Student: The target is a VCBS domain-containing protein from Chromobacterium, possibly one domain of it, and the binder is a nanobody, numbered straight along its chain. What surface does the binder cover?
Target sequence: AKDGTAHDITVVVNGVNDAATFSGNDAGAVTEDLNVSAANTLDYSGKLNVADADQGQASFDTTRVDNKTNNLGSITIDADGNWHYSVDNAKVQYLGQGDTRTEVFTVYAKDGTAHDITVVVNGVND
Starting nanobody: QVKLQQSGGGLVQPGGSLRLSCAASESLSSRHLLGWYRQAPGNQRELVATIFGGAPPEYADSVKGRFTISRDNAKNTVYLQMNNLEPGDTAVYYCNLVRIRILRPNDKYWGQGTQVTVSS

Predicted complex (target, then binder):
């Protein structure tokens, strides 16, 4: 082959698309007075999956959870994406049948990419 | 507006089984909280079972082990399988759908009610 006049053009695509992607369970629900724990809490467990196109799997930042709404409960998430919502049943007793409260949390992959988890608290009549 | 159409109730002897159905007029999703409630004459309506997303269903203590809530998203239908029925299960049963909305009030819908009567 001659020098470069008809040479192949190599397009070098550096790893410019590293943003995490999410799948799995990003929503939960608890119901006042139903399945109340010994600590008097309402609890919901879910699992959110995270992946990074460059390495196939990423992990969650376990130290960062932001409240997107004025939440009565709290959430934790481990590096593998197992998340747990808990709220004191006493704090939600004001909800009657037909009332709900929506609580939204933001979680983060290690690369800083955000995803919201939404938990509804369902009132049951008194 | 979502419409919930119930079917499947009736008269049954103690120890018998019934399956209640509740067909929704829109596609069911992981953001729908689905439930069954019941009301006996003279009593307040009480929660029986709920199901949300992929999580295990939750049940009132009085029906655990006997009732199973499930859903079929292809048919837009939620079910209540009721086994080992007892006279205390006699009530009008209502299905309920809550559509969860981010940063807005949730939408709630009720079915028309289905009578279940357990008598010897």
């Amino acid at each position: 082959a001659k020098d470069g006049t008809a040479h192949d053009i190599t397009v070098v695509v550096n790893g410019v698309n590293d943003a995490a992607t999410f799948s799995g369970n990003d929503a939960g629900a608890v119901t006042e007075d139903l399945n109340v724990s010994a600590a008097n809490t309402l609890d919901y467990s879910g699992k959110l999956n995270v992946a990074d196109a460059d390495q196939g799997q990423a992990s969650f930042d376990t130290t960062r959870v932001d409240n997107k709404t004025n939440n009565l409960g709290s959430i934790t998430i481990d590096a593998d994406g197992n998340w747990h919502y808990s709220v004191d049943n006493a704090k939600v007793q004001y909800l009657g049948q037909g009332d709900t409260r929506t609580e939204v949390f933001t979680v983060y992959a290690k690369d800083g990419t955000a995803h919201d988890i939404t938990v509804v608290v369902n009132g049951v009549n008194d | 507006q979502v419409k919930l159409q119930q079917s499947g109730g009736g008269l049954v002897q103690p120890g018998g089984s019934l399956r209640l159905s509740c067909a929704a007029s829109e596609s069911l999703s992981s953001r729908h909280l689905l439930g069954w409630y019941r009301q006996a004459p003279g009593n307040q309506r009480e929660l029986v079972a709920t199901i949300f997303g992929g999580a295990p269903p939750e049940y009132a203590d009085s029906v655990k082990g006997r009732f199973t809530i499930s859903r079929d998203n292809a048919k837009n239908t939620v079910y209540l399988q009721m086994n080992n029925l007892e006279p205390g299960d006699t009530a009008v049963y209502y299905c309920n759908l809550v559509r969860i909305r981010i940063l807005r009030p949730n939408d709630k819908y009720w079915g028309q009610g289905t009578q279940v009567t357990v008598s010897s």

Tutor: It covers a sheet surface with loops at its edges. One part runs from N25 and D26 through A27, G28, A29, V30 and T31 to L34 and N35, with Y44 close by. The other includes Q97 to T102, V104, T118, V120 and N122. So the surface mixes small and greasy residues with hydroxyls, amides and a few acids. In the starting model, the binder's F52 in CDR2 lies over A27, G28, A29 and Y44, while N106 in CDR3 hydrogen-bonds to T100 and T102. Every structure and every binding outcome here is a computed inference; nothing was measured.

Student: Step 1 is L33Y. In the starting binder, L33 in CDR1 rests against the target's A29 and N122. Does the mutation raise, lower, or preserve binding?

Tutor: It is predicted to raise it, so L33Y joins the baseline. Y33 now touches V120 and N122 and adds a hydrogen bond to N122. The likely reason is that tyrosine keeps a large, partly greasy surface while gaining a polar group that can pair with an amide.

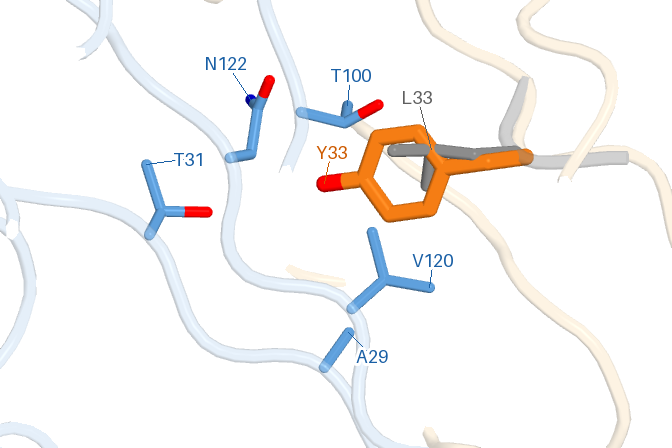
Close-up of L33Y, old side chain gray, new one orange and target residues blue, with A29, T31, T100, V120 and N122 drawn. Each close-up shows one of several predicted models, with close polar atoms joined by dashes; the text counts only contacts that most of the models share.

Student: Step 2 joins F52S + N96Y + R101N. F52 in CDR2 covers the target's A27, G28, T118 and V120; N96 and R101, both in CDR3, have no lasting contact. Does the binder become less sticky toward the target?

Tutor: Yes, much less sticky by prediction, and the baseline stays. The model gives no dependable placement for this variant, so there are no new contacts to read. Losing a large aromatic side chain may matter, but three mutations arrived together and this step can't separate them.

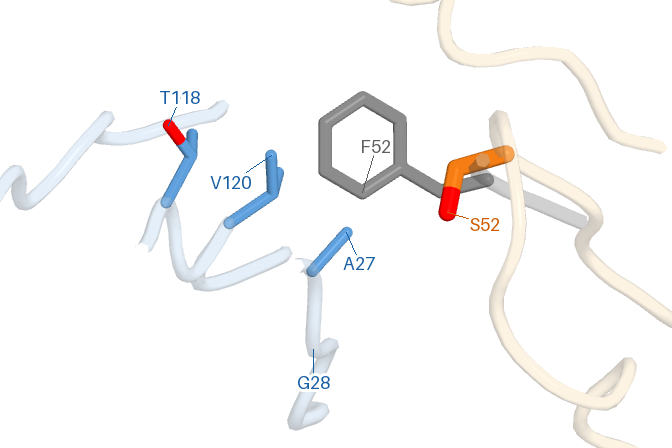
Close-up of F52S, the variant laid onto the earlier design's pose, with target residues A27, G28, T118 and V120.

Student: Step 3 is G54N. G54 in CDR2 only grazes the target's N25 and A27. Would you estimate that it improves, impairs, or maintains binding?

Tutor: It likely maintains binding, so the baseline is unchanged. N54 only grazes G24 and N25. A marginal contact has been exchanged for another, which probably explains the flat prediction.

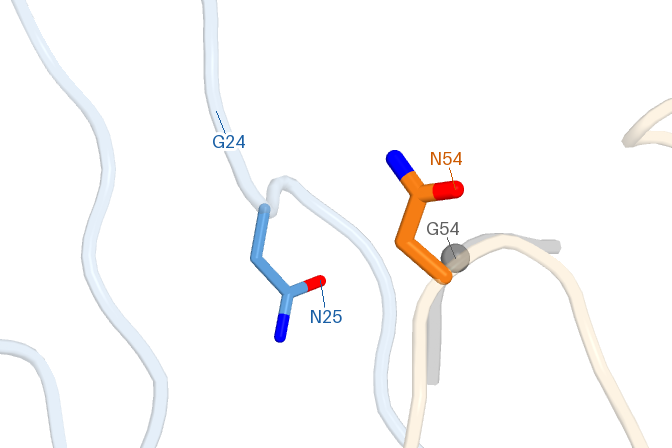
Close-up of G54N, with target residues G24 and N25.

Student: Step 4 is F52I + E58S + L103A. F52 still covers A27, G28, T118 and V120. E58 in CDR2 touches V30 and L34 and hydrogen-bonds to T31, and L103 in CDR3 sits against T69. What's the binding verdict?

Tutor: Unfavorable: much weaker binding is predicted, and the baseline stays. Again the variant has no trustworthy pose. All three replacements are smaller, and serine also removes a charge, so lost contact is a plausible cause, but the blame can't be divided.

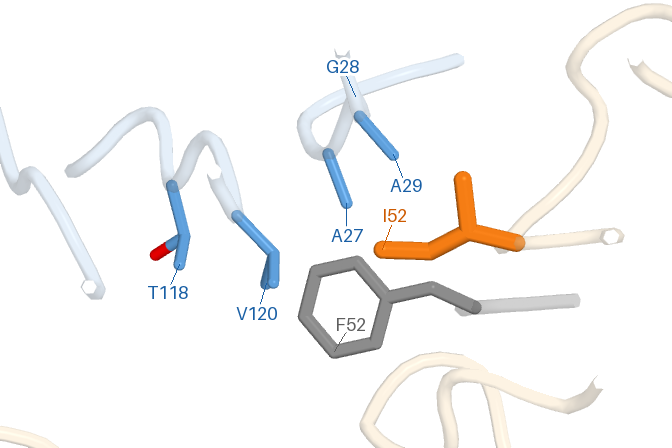
Close-up of F52I, with target residues A27, G28, A29, T118 and V120.

Student: Step 5 is A55E. A55 in CDR2 nestles against the target's G28 and Y44. Does the mutation disrupt the association?

Tutor: Yes, the model expects a plain loss, and the baseline stays. E55 hydrogen-bonds to Y44 through its backbone, but the contact with G28 is gone. Y33 picks up A29, evidently without making up the difference. A bulkier, charged side chain probably suits this spot less well than a small, neutral one.

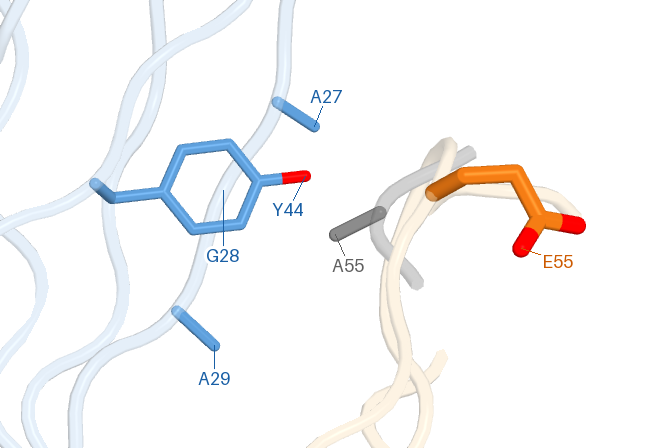
Close-up of A55E, with target residues A27, G28, A29 and Y44.

Student: Step 6 is R31N + G53K + R104E. In the baseline, none of the three has a lasting target contact: R31 in CDR1, G53 in CDR2, R104 in CDR3. Hypothetically, would this make the binder worse or better?

Tutor: Better, by prediction, so all three enter the baseline. K53 forms a salt bridge with the target's D26 and touches A27, whereas N31 and E104 remain without steady contacts. Opposite charges meeting at D26 are the likeliest source of the gain, though no variant tests G53K alone.

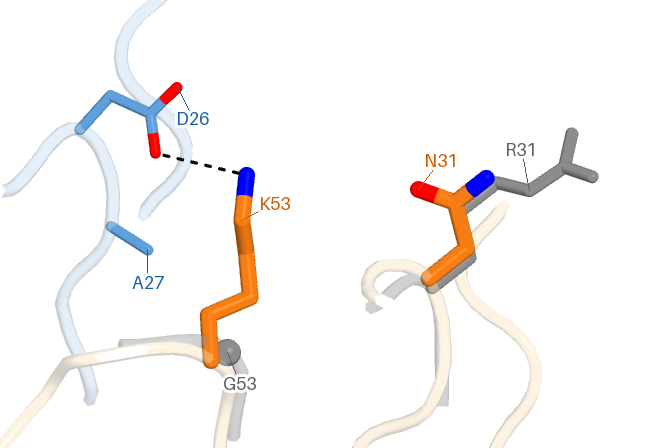
Close-up of G53K and R31N, with target residues D26 and A27.

Student: Step 7 is N106I. N106 in CDR3 hydrogen-bonds to the target's T100 and T102. Is binding raised, lowered, or preserved?

Tutor: Lowered, and by a wide margin in the predictions; the baseline stays. I106 still touches T100, but both hydrogen bonds are lost. Y37 and R45 also lose their contacts with Q97, while K108 gains a hydrogen bond to the backbone of G98. Isoleucine's side chain can't hydrogen-bond, which likely makes it a poor partner for two threonines.

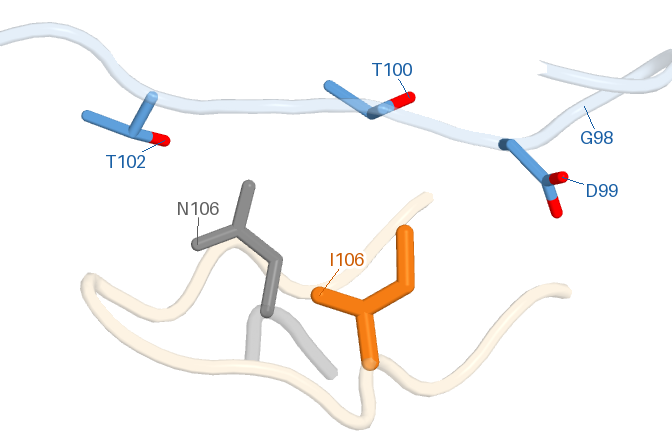
Close-up of N106I, with target residues G98, D99, T100 and T102.

Student: Step 8 is P56V. P56 in CDR2 lies against the target's Y44. Does the binder become less sticky?

Tutor: No, it is predicted to become stickier, and P56V joins the baseline. V56 keeps its contact with Y44 and adds a hydrogen bond to it through the binder's backbone. Proline's backbone is more limited in hydrogen bonding than valine's, so that added bond is a reasonable explanation.

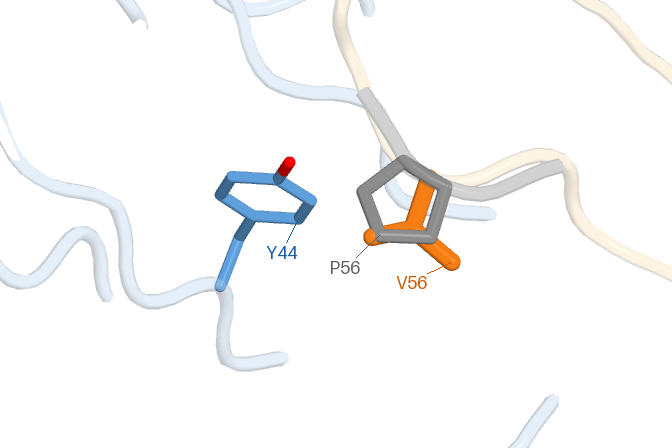
Close-up of P56V, with target residue Y44.

Student: Step 9 is I100V. I100 in CDR3 touches the target's T102. Does it improve, impair, or maintain binding?

Tutor: It likely maintains it, so the baseline is unchanged. V100 touches T102 and V120, and I102 now meets V104, but Y33 loses its hydrogen bond to N122. The two side chains are alike in character and differ little in size, which fits a near-tie.

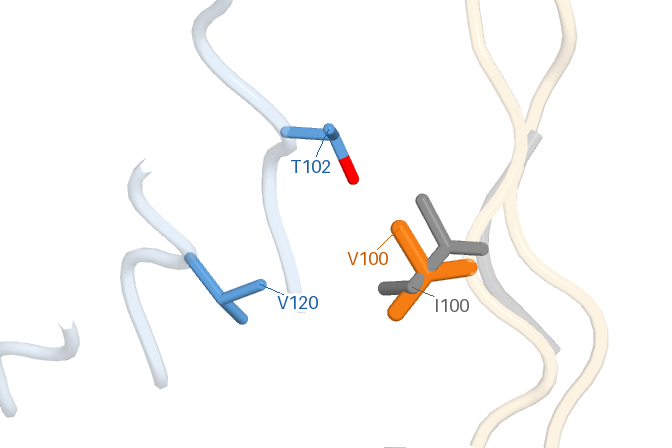
Close-up of I100V, with target residues T102 and V120.

Student: Step 10 is I102L. I102 in CDR3 makes only slight contact with T69, T102 and V104. What's the verdict?

Tutor: Indifferent: no real change is predicted, and the baseline stays. L102 sits more firmly against V104, and A55 gains a contact with A27. Since one greasy side chain replaces another of equal size, a small effect is unsurprising.

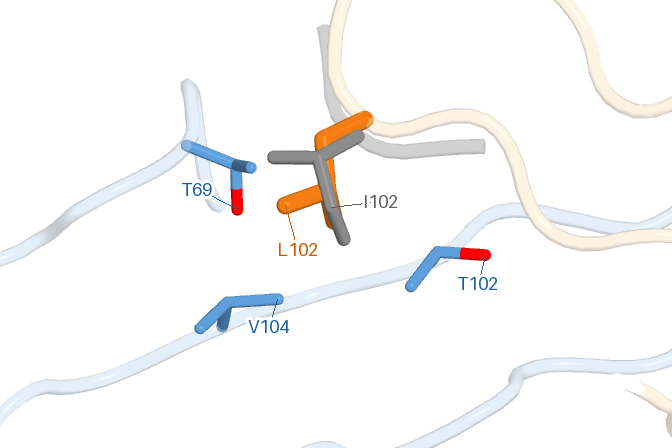
Close-up of I102L, with target residues T69, T102 and V104.

Student: Step 11 is F52S by itself. F52 now covers the target's A27, T118 and V120. Does this disrupt the association?

Tutor: Yes, severely, according to the model, and the baseline stays. No reliable pose comes back, so the new contacts are unknown. This step does isolate F52S: the change alone is enough for a large predicted loss. Serine is small and polar, and probably can't replace the broad greasy cover of phenylalanine.

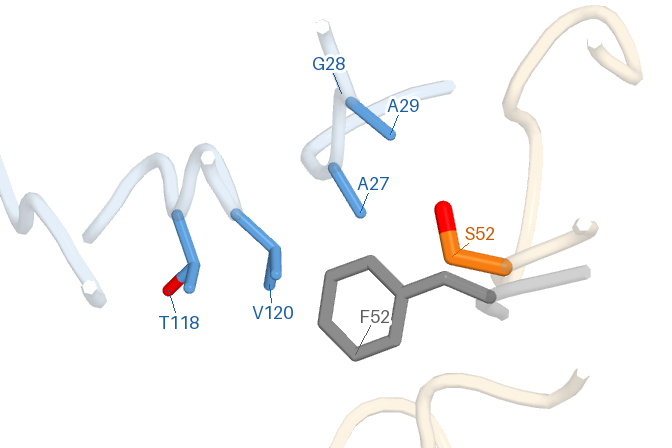
Close-up of F52S, with target residues A27, G28, A29, T118 and V120.

Student: Step 12 is L103F. L103 in CDR3 rests on the target's T69. Would it make the binder worse or better?

Tutor: Neither, by prediction, so the baseline stays. F103 keeps T69 and reaches K68 as well, and I102 gains V104. The contacts don't explain why these additions bring no benefit.

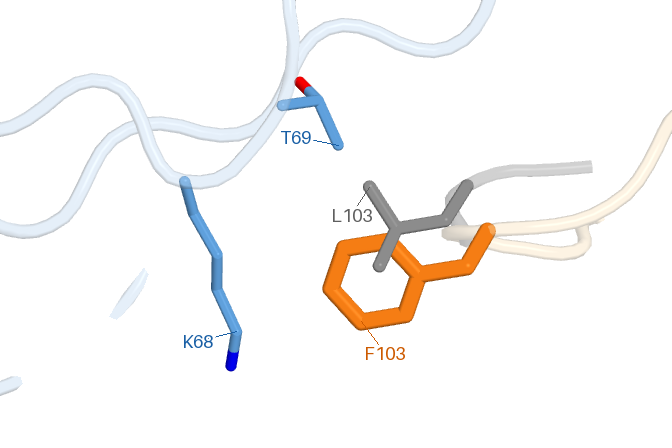
Close-up of L103F, with target residues K68 and T69.

Student: Step 13 is Y33S + K53L + E58W. Y33 touches T100, V120 and N122, with a hydrogen bond to N122. K53 has its salt bridge with D26 and touches A27. E58 touches V30 and L34 and hydrogen-bonds to T31, including its backbone. Is binding raised, lowered, or preserved?

Tutor: Lowered, with a large predicted drop, and the baseline stays. The variant has no dependable pose. K53L and E58W each remove a charge, and Y33S removes an aromatic ring; any of these could contribute, but the step can't say which.

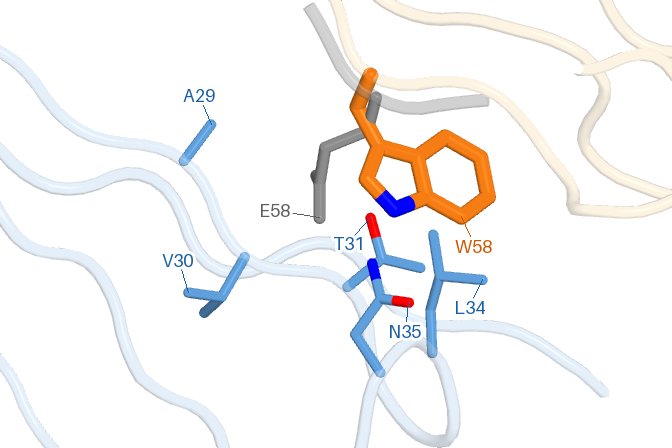
Close-up of E58W, the variant laid onto the earlier design's pose, with target residues A29, V30, T31, L34 and N35.

Student: Step 14 is E58P + Y59R + L103F. E58 has the contacts just described, Y59 in CDR2 only brushes L34, and L103 rests on T69. Does the binder become less sticky?

Tutor: Yes, less sticky by prediction, and the baseline stays. P58 and R59 merely brush L34 and N35, so the hydrogen bonds to T31 are gone. Y33 also loses its bond to N122. F103 touches K68 and T69, as it did alone in step 12 without changing the outcome, so suspicion falls on E58P, Y59R or both.

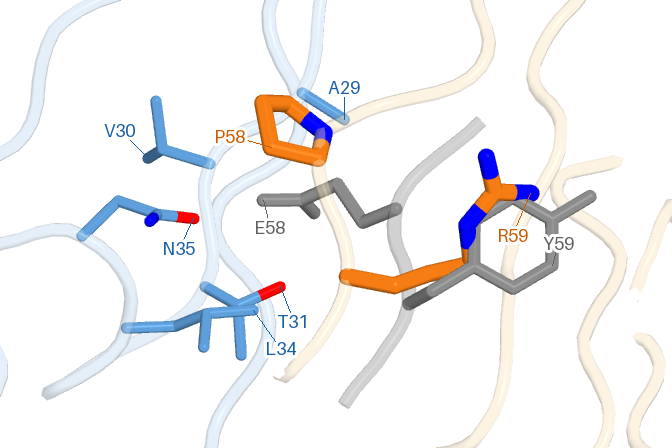
Close-up of E58P and Y59R, with target residues A29, V30, T31, L34 and N35.

Student: Step 15 is Y33T. Y33 still touches T100, V120 and N122 and hydrogen-bonds to N122. Does it improve, impair, or maintain binding?

Tutor: It likely impairs it, so the baseline stays. T33 touches only V120. T50 gains a hydrogen bond to N122, but Y37 gives up its own there and bonds to the backbone of G98 instead. Threonine is smaller and has no aromatic ring, which probably leaves this patch less well covered.

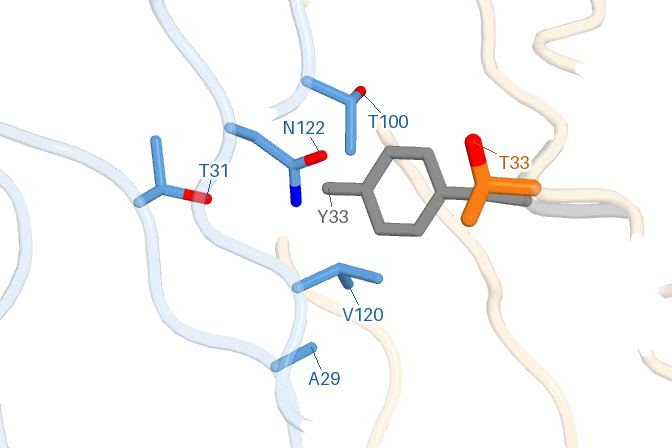
Close-up of Y33T, with target residues A29, T31, T100, V120 and N122.

Student: Which design is the overall best?

Tutor: The baseline as it stood after step 8, carrying L33Y + R31N + G53K + R104E + P56V. It is predicted to bind far better than the starting nanobody.
Final nanobody: QVKLQQSGGGLVQPGGSLRLSCAASESLSSNHYLGWYRQAPGNQRELVATIFKGAVPEYADSVKGRFTISRDNAKNTVYLQMNNLEPGDTAVYYCNLVRIRILEPNDKYWGQGTQVTVSS

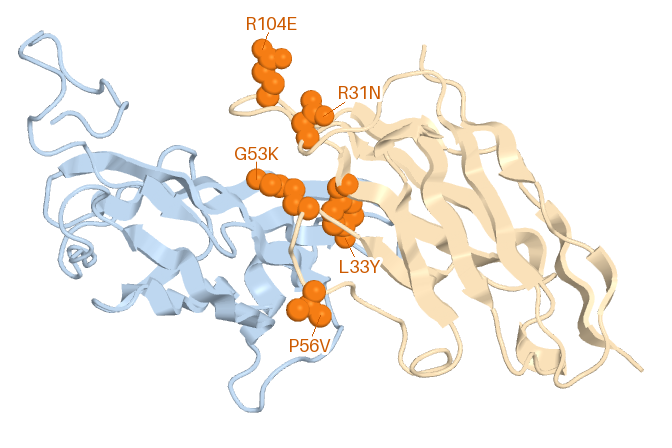
The whole final complex, target pale blue and binder pale orange, with side chains that differ from the start as orange spheres.

Student: What does this target want from a binder?

Tutor: The predictions favor a large aromatic at 52, over the target's A27, T118 and V120; serine there is costly even alone. At 33 they favor tyrosine, which pairs greasy contact with a hydrogen bond to N122, over leucine or threonine. At 106 they favor a polar side chain such as asparagine, facing T100 and T102, and isoleucine is a poor substitute.

Around Y44, they favor a small, neutral residue at 55 rather than glutamate, and valine over proline at 56. Lysine at 53 looks well matched to D26, though its benefit was only seen alongside other mutations. Glutamate at 58 seems worth keeping for T31: serine, tryptophan and proline all appeared in weaker variants, but never alone.

Other places look forgiving. Position 54 accepts asparagine, and 100, 102 and 103 each accept another greasy side chain with little predicted change. The things to avoid are shrinking the aromatic anchors, placing charge at 55, and giving up the hydrogen bonds to the threonines.